Scientist: A lone phenylalanine on a strand, at a site otherwise made of helices and loops, marks this patch of a YdhG-like domain-containing protein from an Actinomycetes bacterium. Our binder is a nanobody, numbered sequentially along its chain.

Target: MARQPLEDFLATKDQSIHALIVTLDKAILKGAPDVDTAIKWKQYMYSFDSKWMSPICCIDTTKKGIALRFMSADLMADPLEVFRFGASGMGTWDIPFDSKIKAADITRYVKDAVAVHKTKS

Starting nanobody: EVQLVESGGGLVQAGGSLGLSCSASGLTFSSSTMGWYRQAPGKQREFVARISSRGKTNYADTVKGRFTISRDNAKNTVYLQMNSLKPEDTAVYYCSSARLLLPVYWGQGTLVTVSS

Here is the predicted structure of the unmutated complex.
């Protein structure tokens, strides 16, 4: 595993959102414990085998909140119907900065993303 | 055994319409997200449309306003109504199913040819 510390990403963000990002990181790693991590294109990327062009997911920040992006969202079930879709089938879960998120829901989505990723290989 | 069987493909003139259907068996259809993909010769398979178990739809930008996905849970069937067809819509169309933590399942495909 090649992991860039989350602290490098947090250092680029206002302290007021650090707790939310830490909560998301913990939930993501619980769902995908064997991924690599790195900052690429100003996003915190989670990927197998350091394949940063095809991550499982990534944390992006916007003026309104966190954009948790899933590259294979078009193949995921999305039972909570949280994805906003781009033209390429990438799905974004928009999480406002003041959200009370359920970490278990994040972990469940990440586990689904991992399962979908394995069927592509 | 999960089986997805597409039907309704064929030859159609540009500007025409065609309806596809996909019958599913061996899965819990009412809790599955169903989708349509297409693959043109020499190209990678691309997303067309999806419909969640609760009926939320999403479409590729290239088909928005022309294609409509729908489902009938009583018949374990998902549909793709294709209107205003263009030659670039020519492809093998595949049905898919997704359920949380399960593999994505695919049908055999049905050929749609749109002549100019």
């Amino acid at each position: 595993m090649a992991r860039q510390p989350l602290e490098d990403f947090l250092a680029t963000k206002d302290q007021s959102i650090h707790a939310l990002i830490v909560t998301l990181d913990k939930a993501i790693l619980k769902g995908a414990p064997d991924v690599d991590t790195a900052i690429k294109w100003k996003q915190y990327m989670y990927s197998f085998d350091s394949k940063w062009m095809s991550p499982i997911c990534c944390i992006d920040t916007t003026k309104k909140g966190i954009a948790l992006r899933f590259m294979s969202a078009d193949l995921m079930a999305d039972p909570l119907e949280v994805f906003r879709f781009g033209a390429s089938g990438m799905g974004t879960w928009d999480i406002p900065f003041d959200s009370k998120i359920k970490a278990a829901d994040i972990t469940r989505y990440v586990k689904d993303a991992v399962a979908v990723h394995k069927t592509k290989s | 055994e999960v089986q997805l069987v597409e039907s309704g493909g064929g030859l159609v003139q540009a500007g025409g319409s065609l309806g596809l259907s996909c019958s599913a068996s061996g899965l819990t259809f009412s809790s599955s997200t169903m989708g349509w993909y297409r693959q043109a010769p020499g190209k990678q398979r691309e997303f067309v449309a999806r419909i969640s178990s609760r009926g939320k739809t999403n479409y590729a930008d290239t088909v928005k306003g022309r294609f409509t996905i729908s489902r009938d849970n009583a018949k374990n069937t998902v549909y793709l109504q294709m209107n205003s067809l263009k030659p670039e819509d020519t492809a093998v169309y595949y049905c898919s199913s997704a359920r949380l933590l399960l593999p994505v399942y695919w049908g055999q495909g049905t050929l749609v040819t749109v002549s100019s």

Colleague: That is the target's F85. Every structure and outcome here is a computational prediction, with no experimental measurement behind it. The target's site lies within residues 73–85 and 108–119, and every residue we discuss outside those ranges is the binder's. Each design is compared with the template, the best one so far.

Scientist: Is S52→V/A98→R predicted to be beneficial, detrimental or neutral?

Colleague: Beneficial, so this becomes the template. In CDR3, A98 only grazes the target, whereas arginine reaches the backbones of L75 and D112, rests against A77 and forms a salt bridge with D112. In CDR2, valine gives up serine's hydrogen bond to E81 but lies against both D78 and E81. The binder's R50 also gains a salt bridge to D78. Either mutation could contribute.

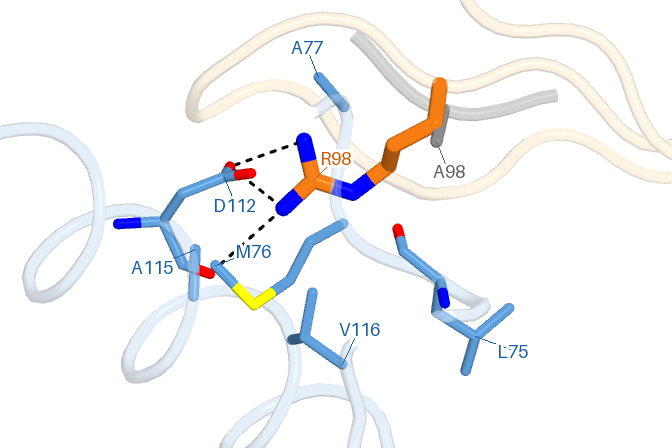
A98→R near the target's L75, A77 and D112, with the old side chain gray, the new one orange and target residues blue. Here and below, any dashes link polar atoms that lie close in one sampled model; the description keeps to bonds found in a majority of the models.

Scientist: Is modelled binding preserved with R50→D?

Colleague: No, it's greatly reduced, with no reliable pose, and the template stays. R50, in CDR2, hydrogen-bonds to the backbones of A73 and M76, lies against F85 and pairs with D78. Aspartate is probably too short for that, and brings negative charge to an acidic patch.

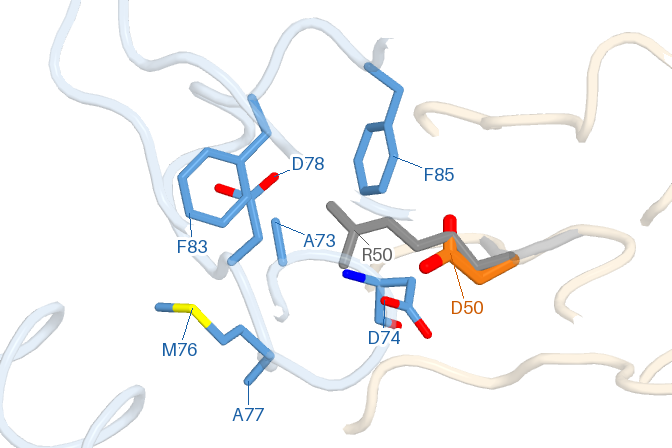
R50→D laid onto the template's pose, near the target's A73, M76, D78 and F85.

Scientist: Could R50→K give a tighter hold?

Colleague: No, a looser hold is predicted, so arginine stays. Lysine bonds to the backbones of A73, D74 and M76 and still touches F85, but loses D78. Charge alone seems insufficient; arginine's broad, flat tip may fit better.

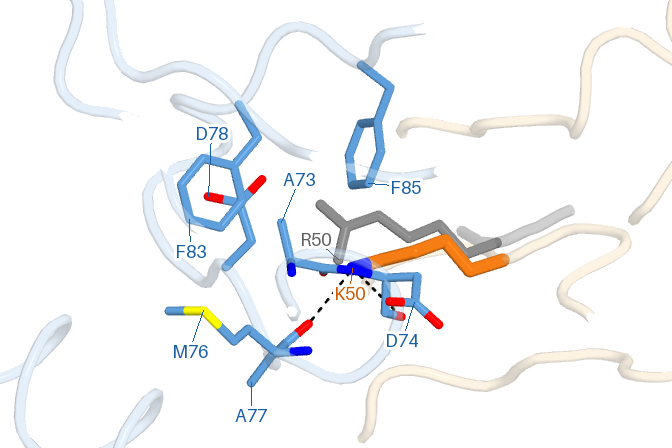
R50→K beside the target's A73, D74, M76, D78 and F85.

Scientist: Does R98→G/L101→I disrupt the predicted association?

Colleague: Yes, severely, and no convincing pose emerges. Glycine removes the side chain linking L75 and D112. Isoleucine branches closer to the backbone than CDR3's L101, which sits against K111 and D112 and bonds to D112 through its own backbone. Either might be responsible, and neither is kept.

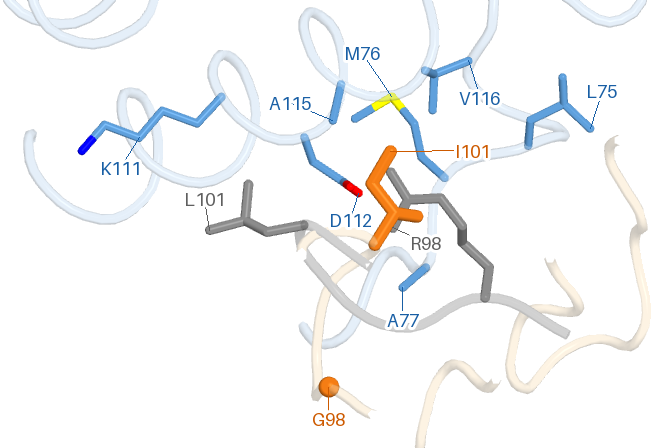
R98→G/L101→I with the target's L75, K111 and D112.

Scientist: What label fits G55→Q/N58→K, both in CDR2?

Colleague: Strongly detrimental in the prediction, so both are dropped. In the template, G55's backbone bonds to E81 and N58 touches F85. Glutamine might strain a turn that needs glycine, or lysine might crowd its neighbours, but without a dependable pose that is conjecture.

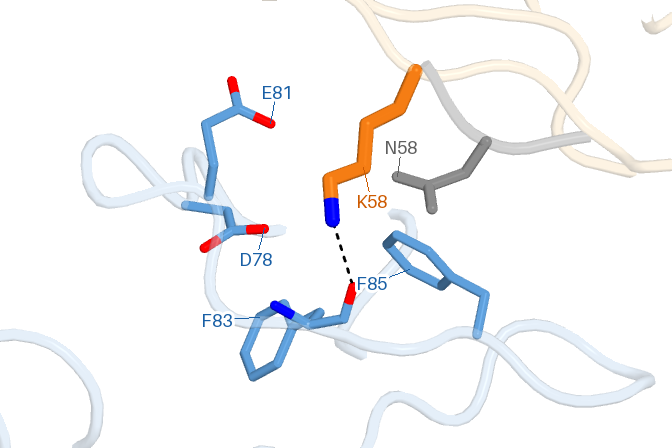
N58→K near the target's E81, F83 and F85.

Scientist: Does binding survive T33→V in CDR1?

Colleague: It's predicted to be preserved and improved, giving a new template. Threonine bonds to A77's backbone, while the similarly shaped valine simply nestles against A77. The binder's R50 gains a bond to D74's backbone and loses D78. A nonpolar group may suit alanine's methyl better, though the contacts alone don't explain the gain.

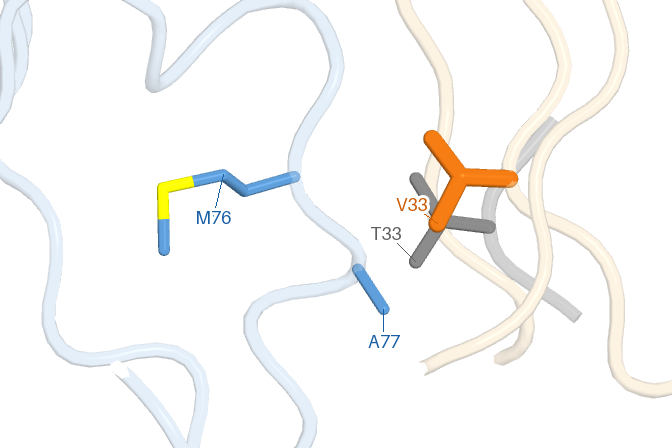
T33→V beside the target's M76 and A77.

Scientist: Might R54→G/L100→E tighten the hold?

Colleague: Yes, a tighter hold is computed, and both join the template. Glycine surrenders CDR2's salt bridge to E81. In CDR3, glutamate keeps leucine's contacts with A77, R108 and D112 and adds a salt bridge to R108. Meanwhile R50 regains D78 and R98 reaches V116. Matching R108's charge is a plausible benefit, but the mutations aren't separated.

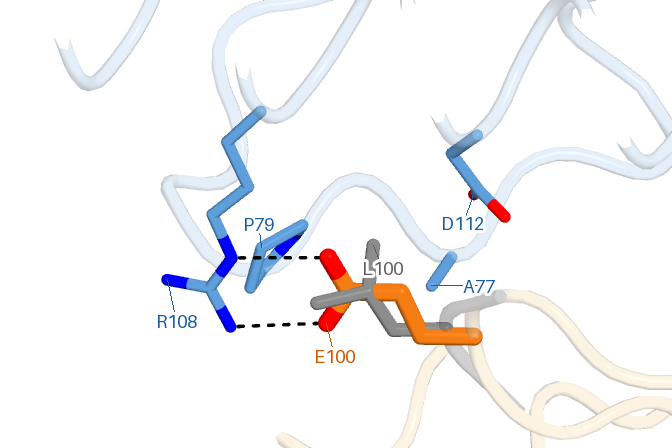
L100→E among the target's A77, R108 and D112.

Scientist: Is association disrupted by K56→R/R98→Y?

Colleague: Yes, heavily in the model, which finds no trustworthy pose. The template stands. CDR2's K56 bonds to the backbones of E81 and F83, where arginine's wider tip may fit poorly, and tyrosine cannot replace R98's salt bridge to D112. The loss could come from either.

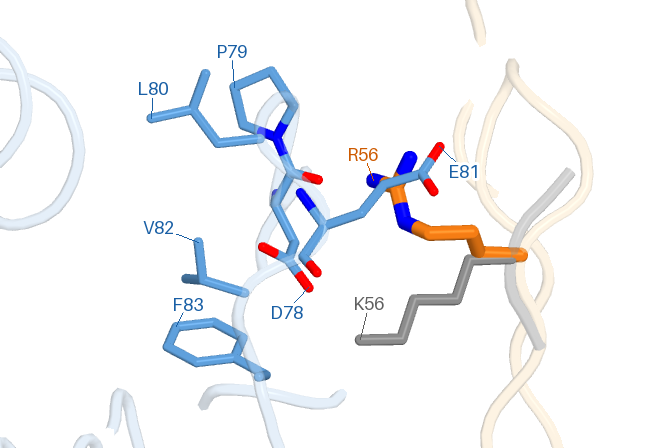
K56→R laid onto the template's pose, near the target's E81 and F83.

Scientist: How would you classify G54→K/L101→G?

Colleague: As very detrimental to predicted binding, so neither carries forward. Lysine touches E81, which glycine hardly does, but position 101 loses its steady contact with K111 and D112. R98 also loses V116 and its bond to L75, and E100 leaves A77. Leucine may brace CDR3, although lysine could share the blame.

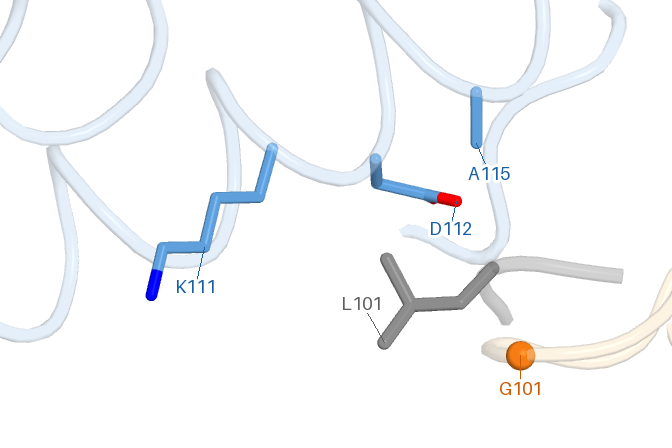
L101→G opposite the target's K111, D112 and A115.

Scientist: Is binding preserved with R98→A alone?

Colleague: No, it's predicted to fall sharply, and arginine stays. Alanine still touches L75 but loses the bond to its backbone, the V116 contact and the D112 salt bridge. This isolates R98's importance. Its length and charge seem to let it span both stretches of the site.

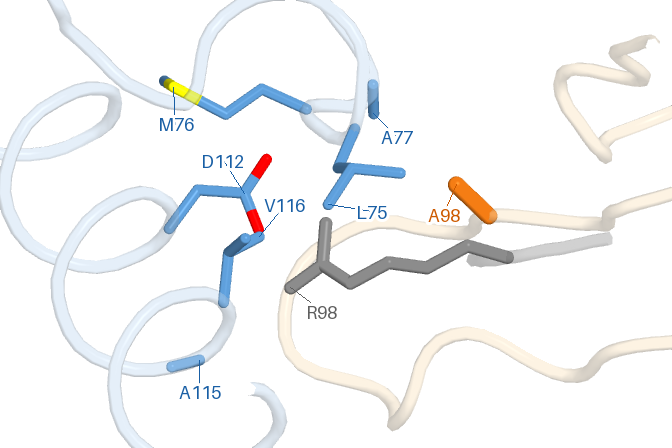
R98→A with the target's L75, D112 and V116.

Scientist: Could R50→Y/V104→N give a firmer grip?

Colleague: No, the expected grip is far looser, with no settled pose, so both are discarded. Tyrosine lacks R50's charge and its array of donors for the backbones of A73, D74 and M76. Asparagine puts a polar group where CDR3's V104 rests on T119. Their effects can't be separated.

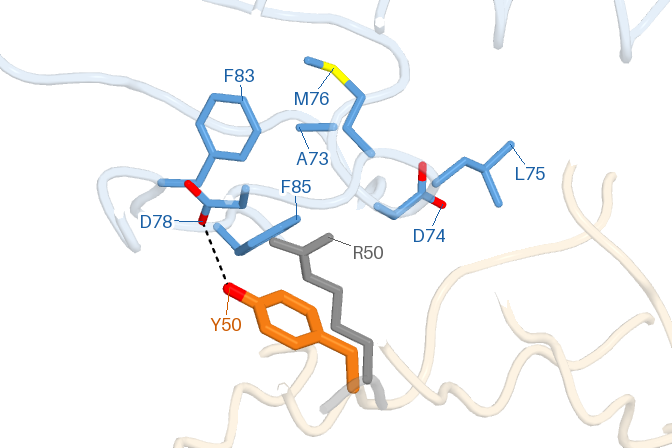
R50→Y near the target's A73, D74, M76 and F85.

Scientist: Does V33→T/G54→K disrupt association?

Colleague: Yes, greatly, by prediction, and the template is unchanged. Threonine restores the bond to A77's backbone and lysine touches E81, but R98 loses V116 and E100 loses A77. Those losses also accompany the other design with K54, which casts suspicion on lysine, though undoing the favorable valine probably matters too.

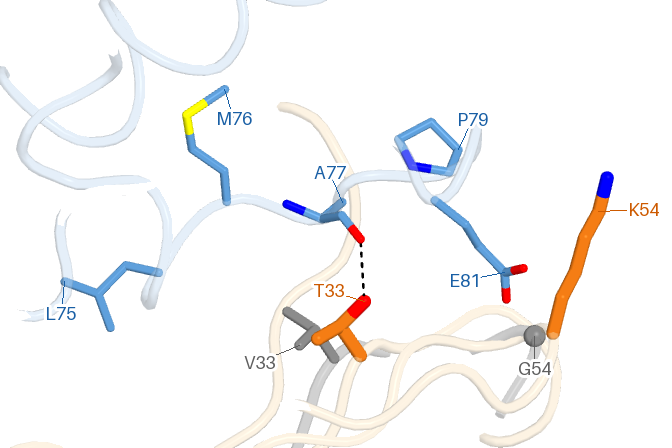
V33→T/G54→K beside the target's A77 and E81.

Scientist: Which label goes to R50→Y/L102→F?

Colleague: Highly detrimental as modelled, with no credible pose, so neither is adopted. CDR3's L102 merely brushes T119, whereas R50 is deeply involved in the interface. Tyrosine is the likelier cause, since both designs carrying it lose their pose, but it never appears alone.

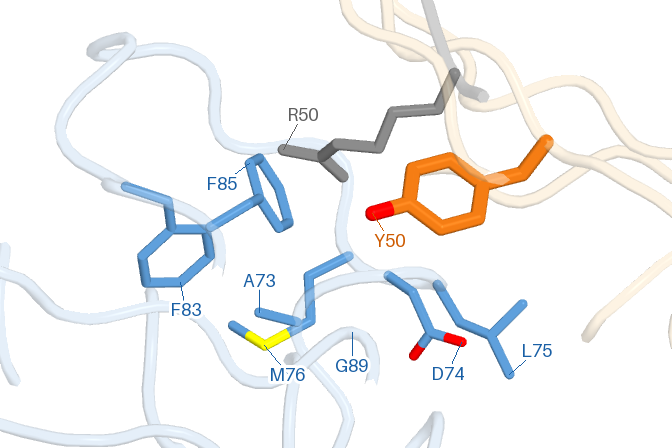
R50→Y with the target's A73, D74, M76 and F85.

Scientist: Does V33→W/L101→Q preserve binding?

Colleague: No, predicted binding is much reduced, and we keep the template. Tryptophan trades A77 for contact with L75 and a bond to its backbone. Glutamine keeps the backbone bond to D112 and adds one to K111's backbone, but loses leucine's packing on both. New hydrogen bonds apparently don't make up for the altered fit.

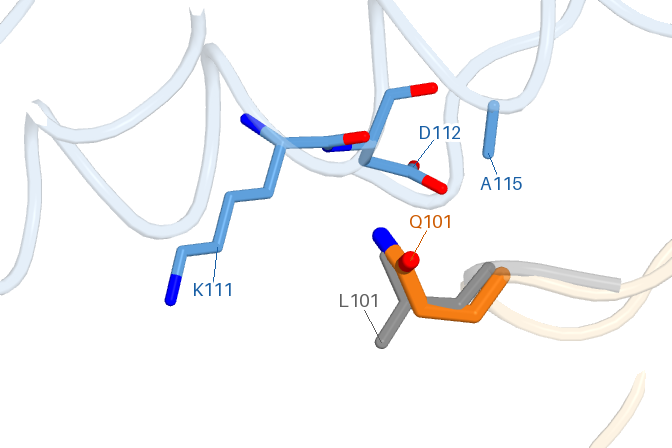
L101→Q beside the target's K111, D112 and A115.

Scientist: Would R98→A/E100→M tighten the hold?

Colleague: No, the computed hold is far looser, so neither stays. Methionine keeps glutamate's packing and adds P79, but forfeits the R108 salt bridge, while alanine gives up D112. R98→A is very costly by itself, so we learn only that methionine doesn't rescue it.

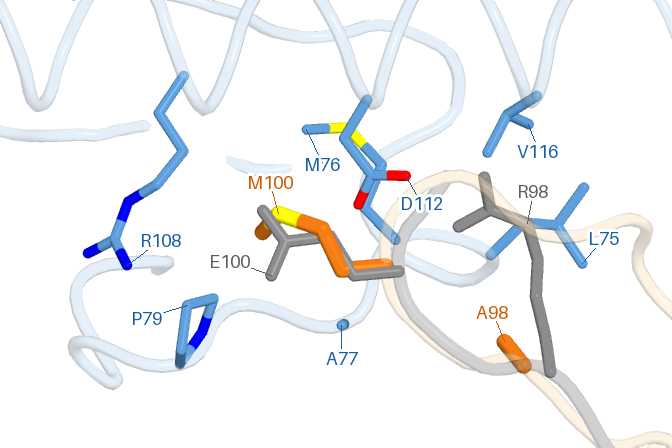
R98→A/E100→M near the target's L75, P79, R108 and D112.

Scientist: Does K56→Y interfere with association?

Colleague: Yes, the predicted disruption is large, and lysine stays. Tyrosine still lies against E81 and bonds to F83's backbone, but loses the bond to E81's backbone. Lysine's compact, charged tip probably suits this acidic loop better.

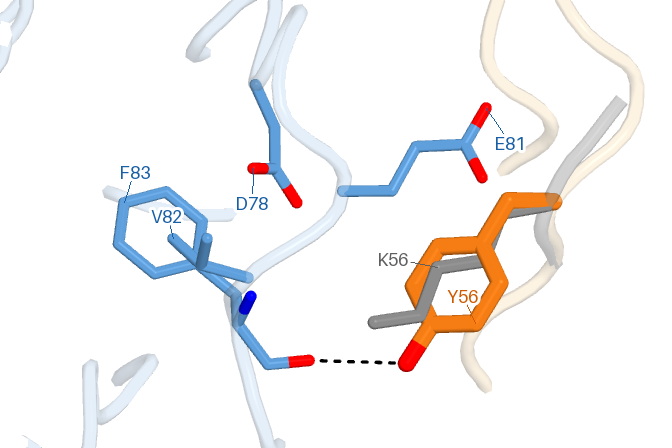
K56→Y against the target's E81 and F83.

Scientist: And what label for V52→S/R98→A?

Colleague: Markedly detrimental in the prediction, so the template holds. Serine recovers its hydrogen bond to E81, but alanine loses D112 and V116, and R50 loses A73 and D78. Removing R98 could explain this alone, leaving valine's own value unresolved.

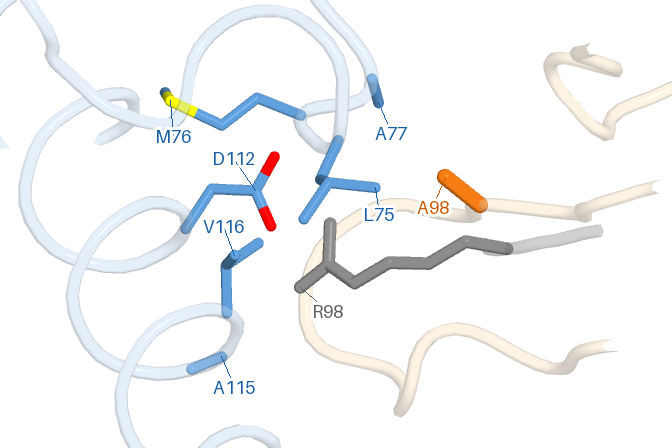
R98→A facing the target's L75, D112 and V116.

Scientist: Which design comes out best overall?

Colleague: The one carrying T33→V/S52→V/R54→G/A98→R/L100→E. Its predicted binding is far better than the starting nanobody's, and its interface is modelled with confidence.

Final nanobody: EVQLVESGGGLVQAGGSLGLSCSASGLTFSSSVMGWYRQAPGKQREFVARIVSGGKTNYADTVKGRFTISRDNAKNTVYLQMNSLKPEDTAVYYCSSRRELLPVYWGQGTLVTVSS

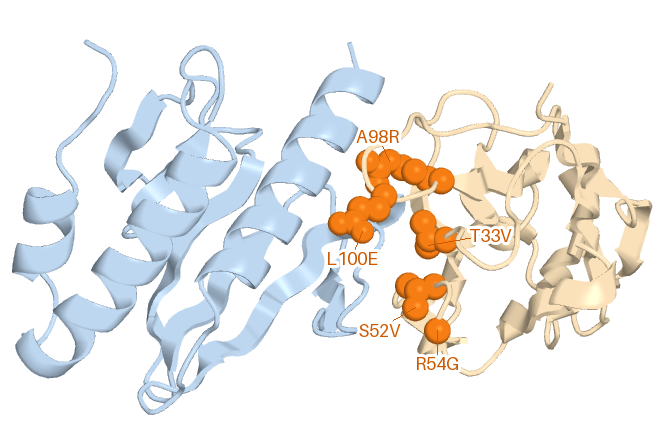
The final complex, with the target pale blue, the binder pale orange and side chains that differ from the start as orange spheres.

Scientist: So what does this target want from a binder?

Colleague: The predictions favor long, positively charged side chains that reach its exposed backbone and acidic residues: R50 at A73, D74, M76 and D78, K56 at E81 and F83, and R98 between L75 and D112. They also favor a small nonpolar V33 against A77. Leucine at 101, against K111 and D112, and glutamate at 100, facing R108, look suitable, though neither is changed alone, and the same caution applies to V52 and G54. The framework's Y37, F47 and W106 cover D74, L75 and F85 throughout the final interface and remain untested.

The predictions argue against shortening R98, putting tyrosine at 56, or replacing R50, even with lysine. Lysine at 54 and tryptophan at 33 appear only in much poorer designs, so an extra charge or hydrogen bond seems worthwhile only where the side chain also fits.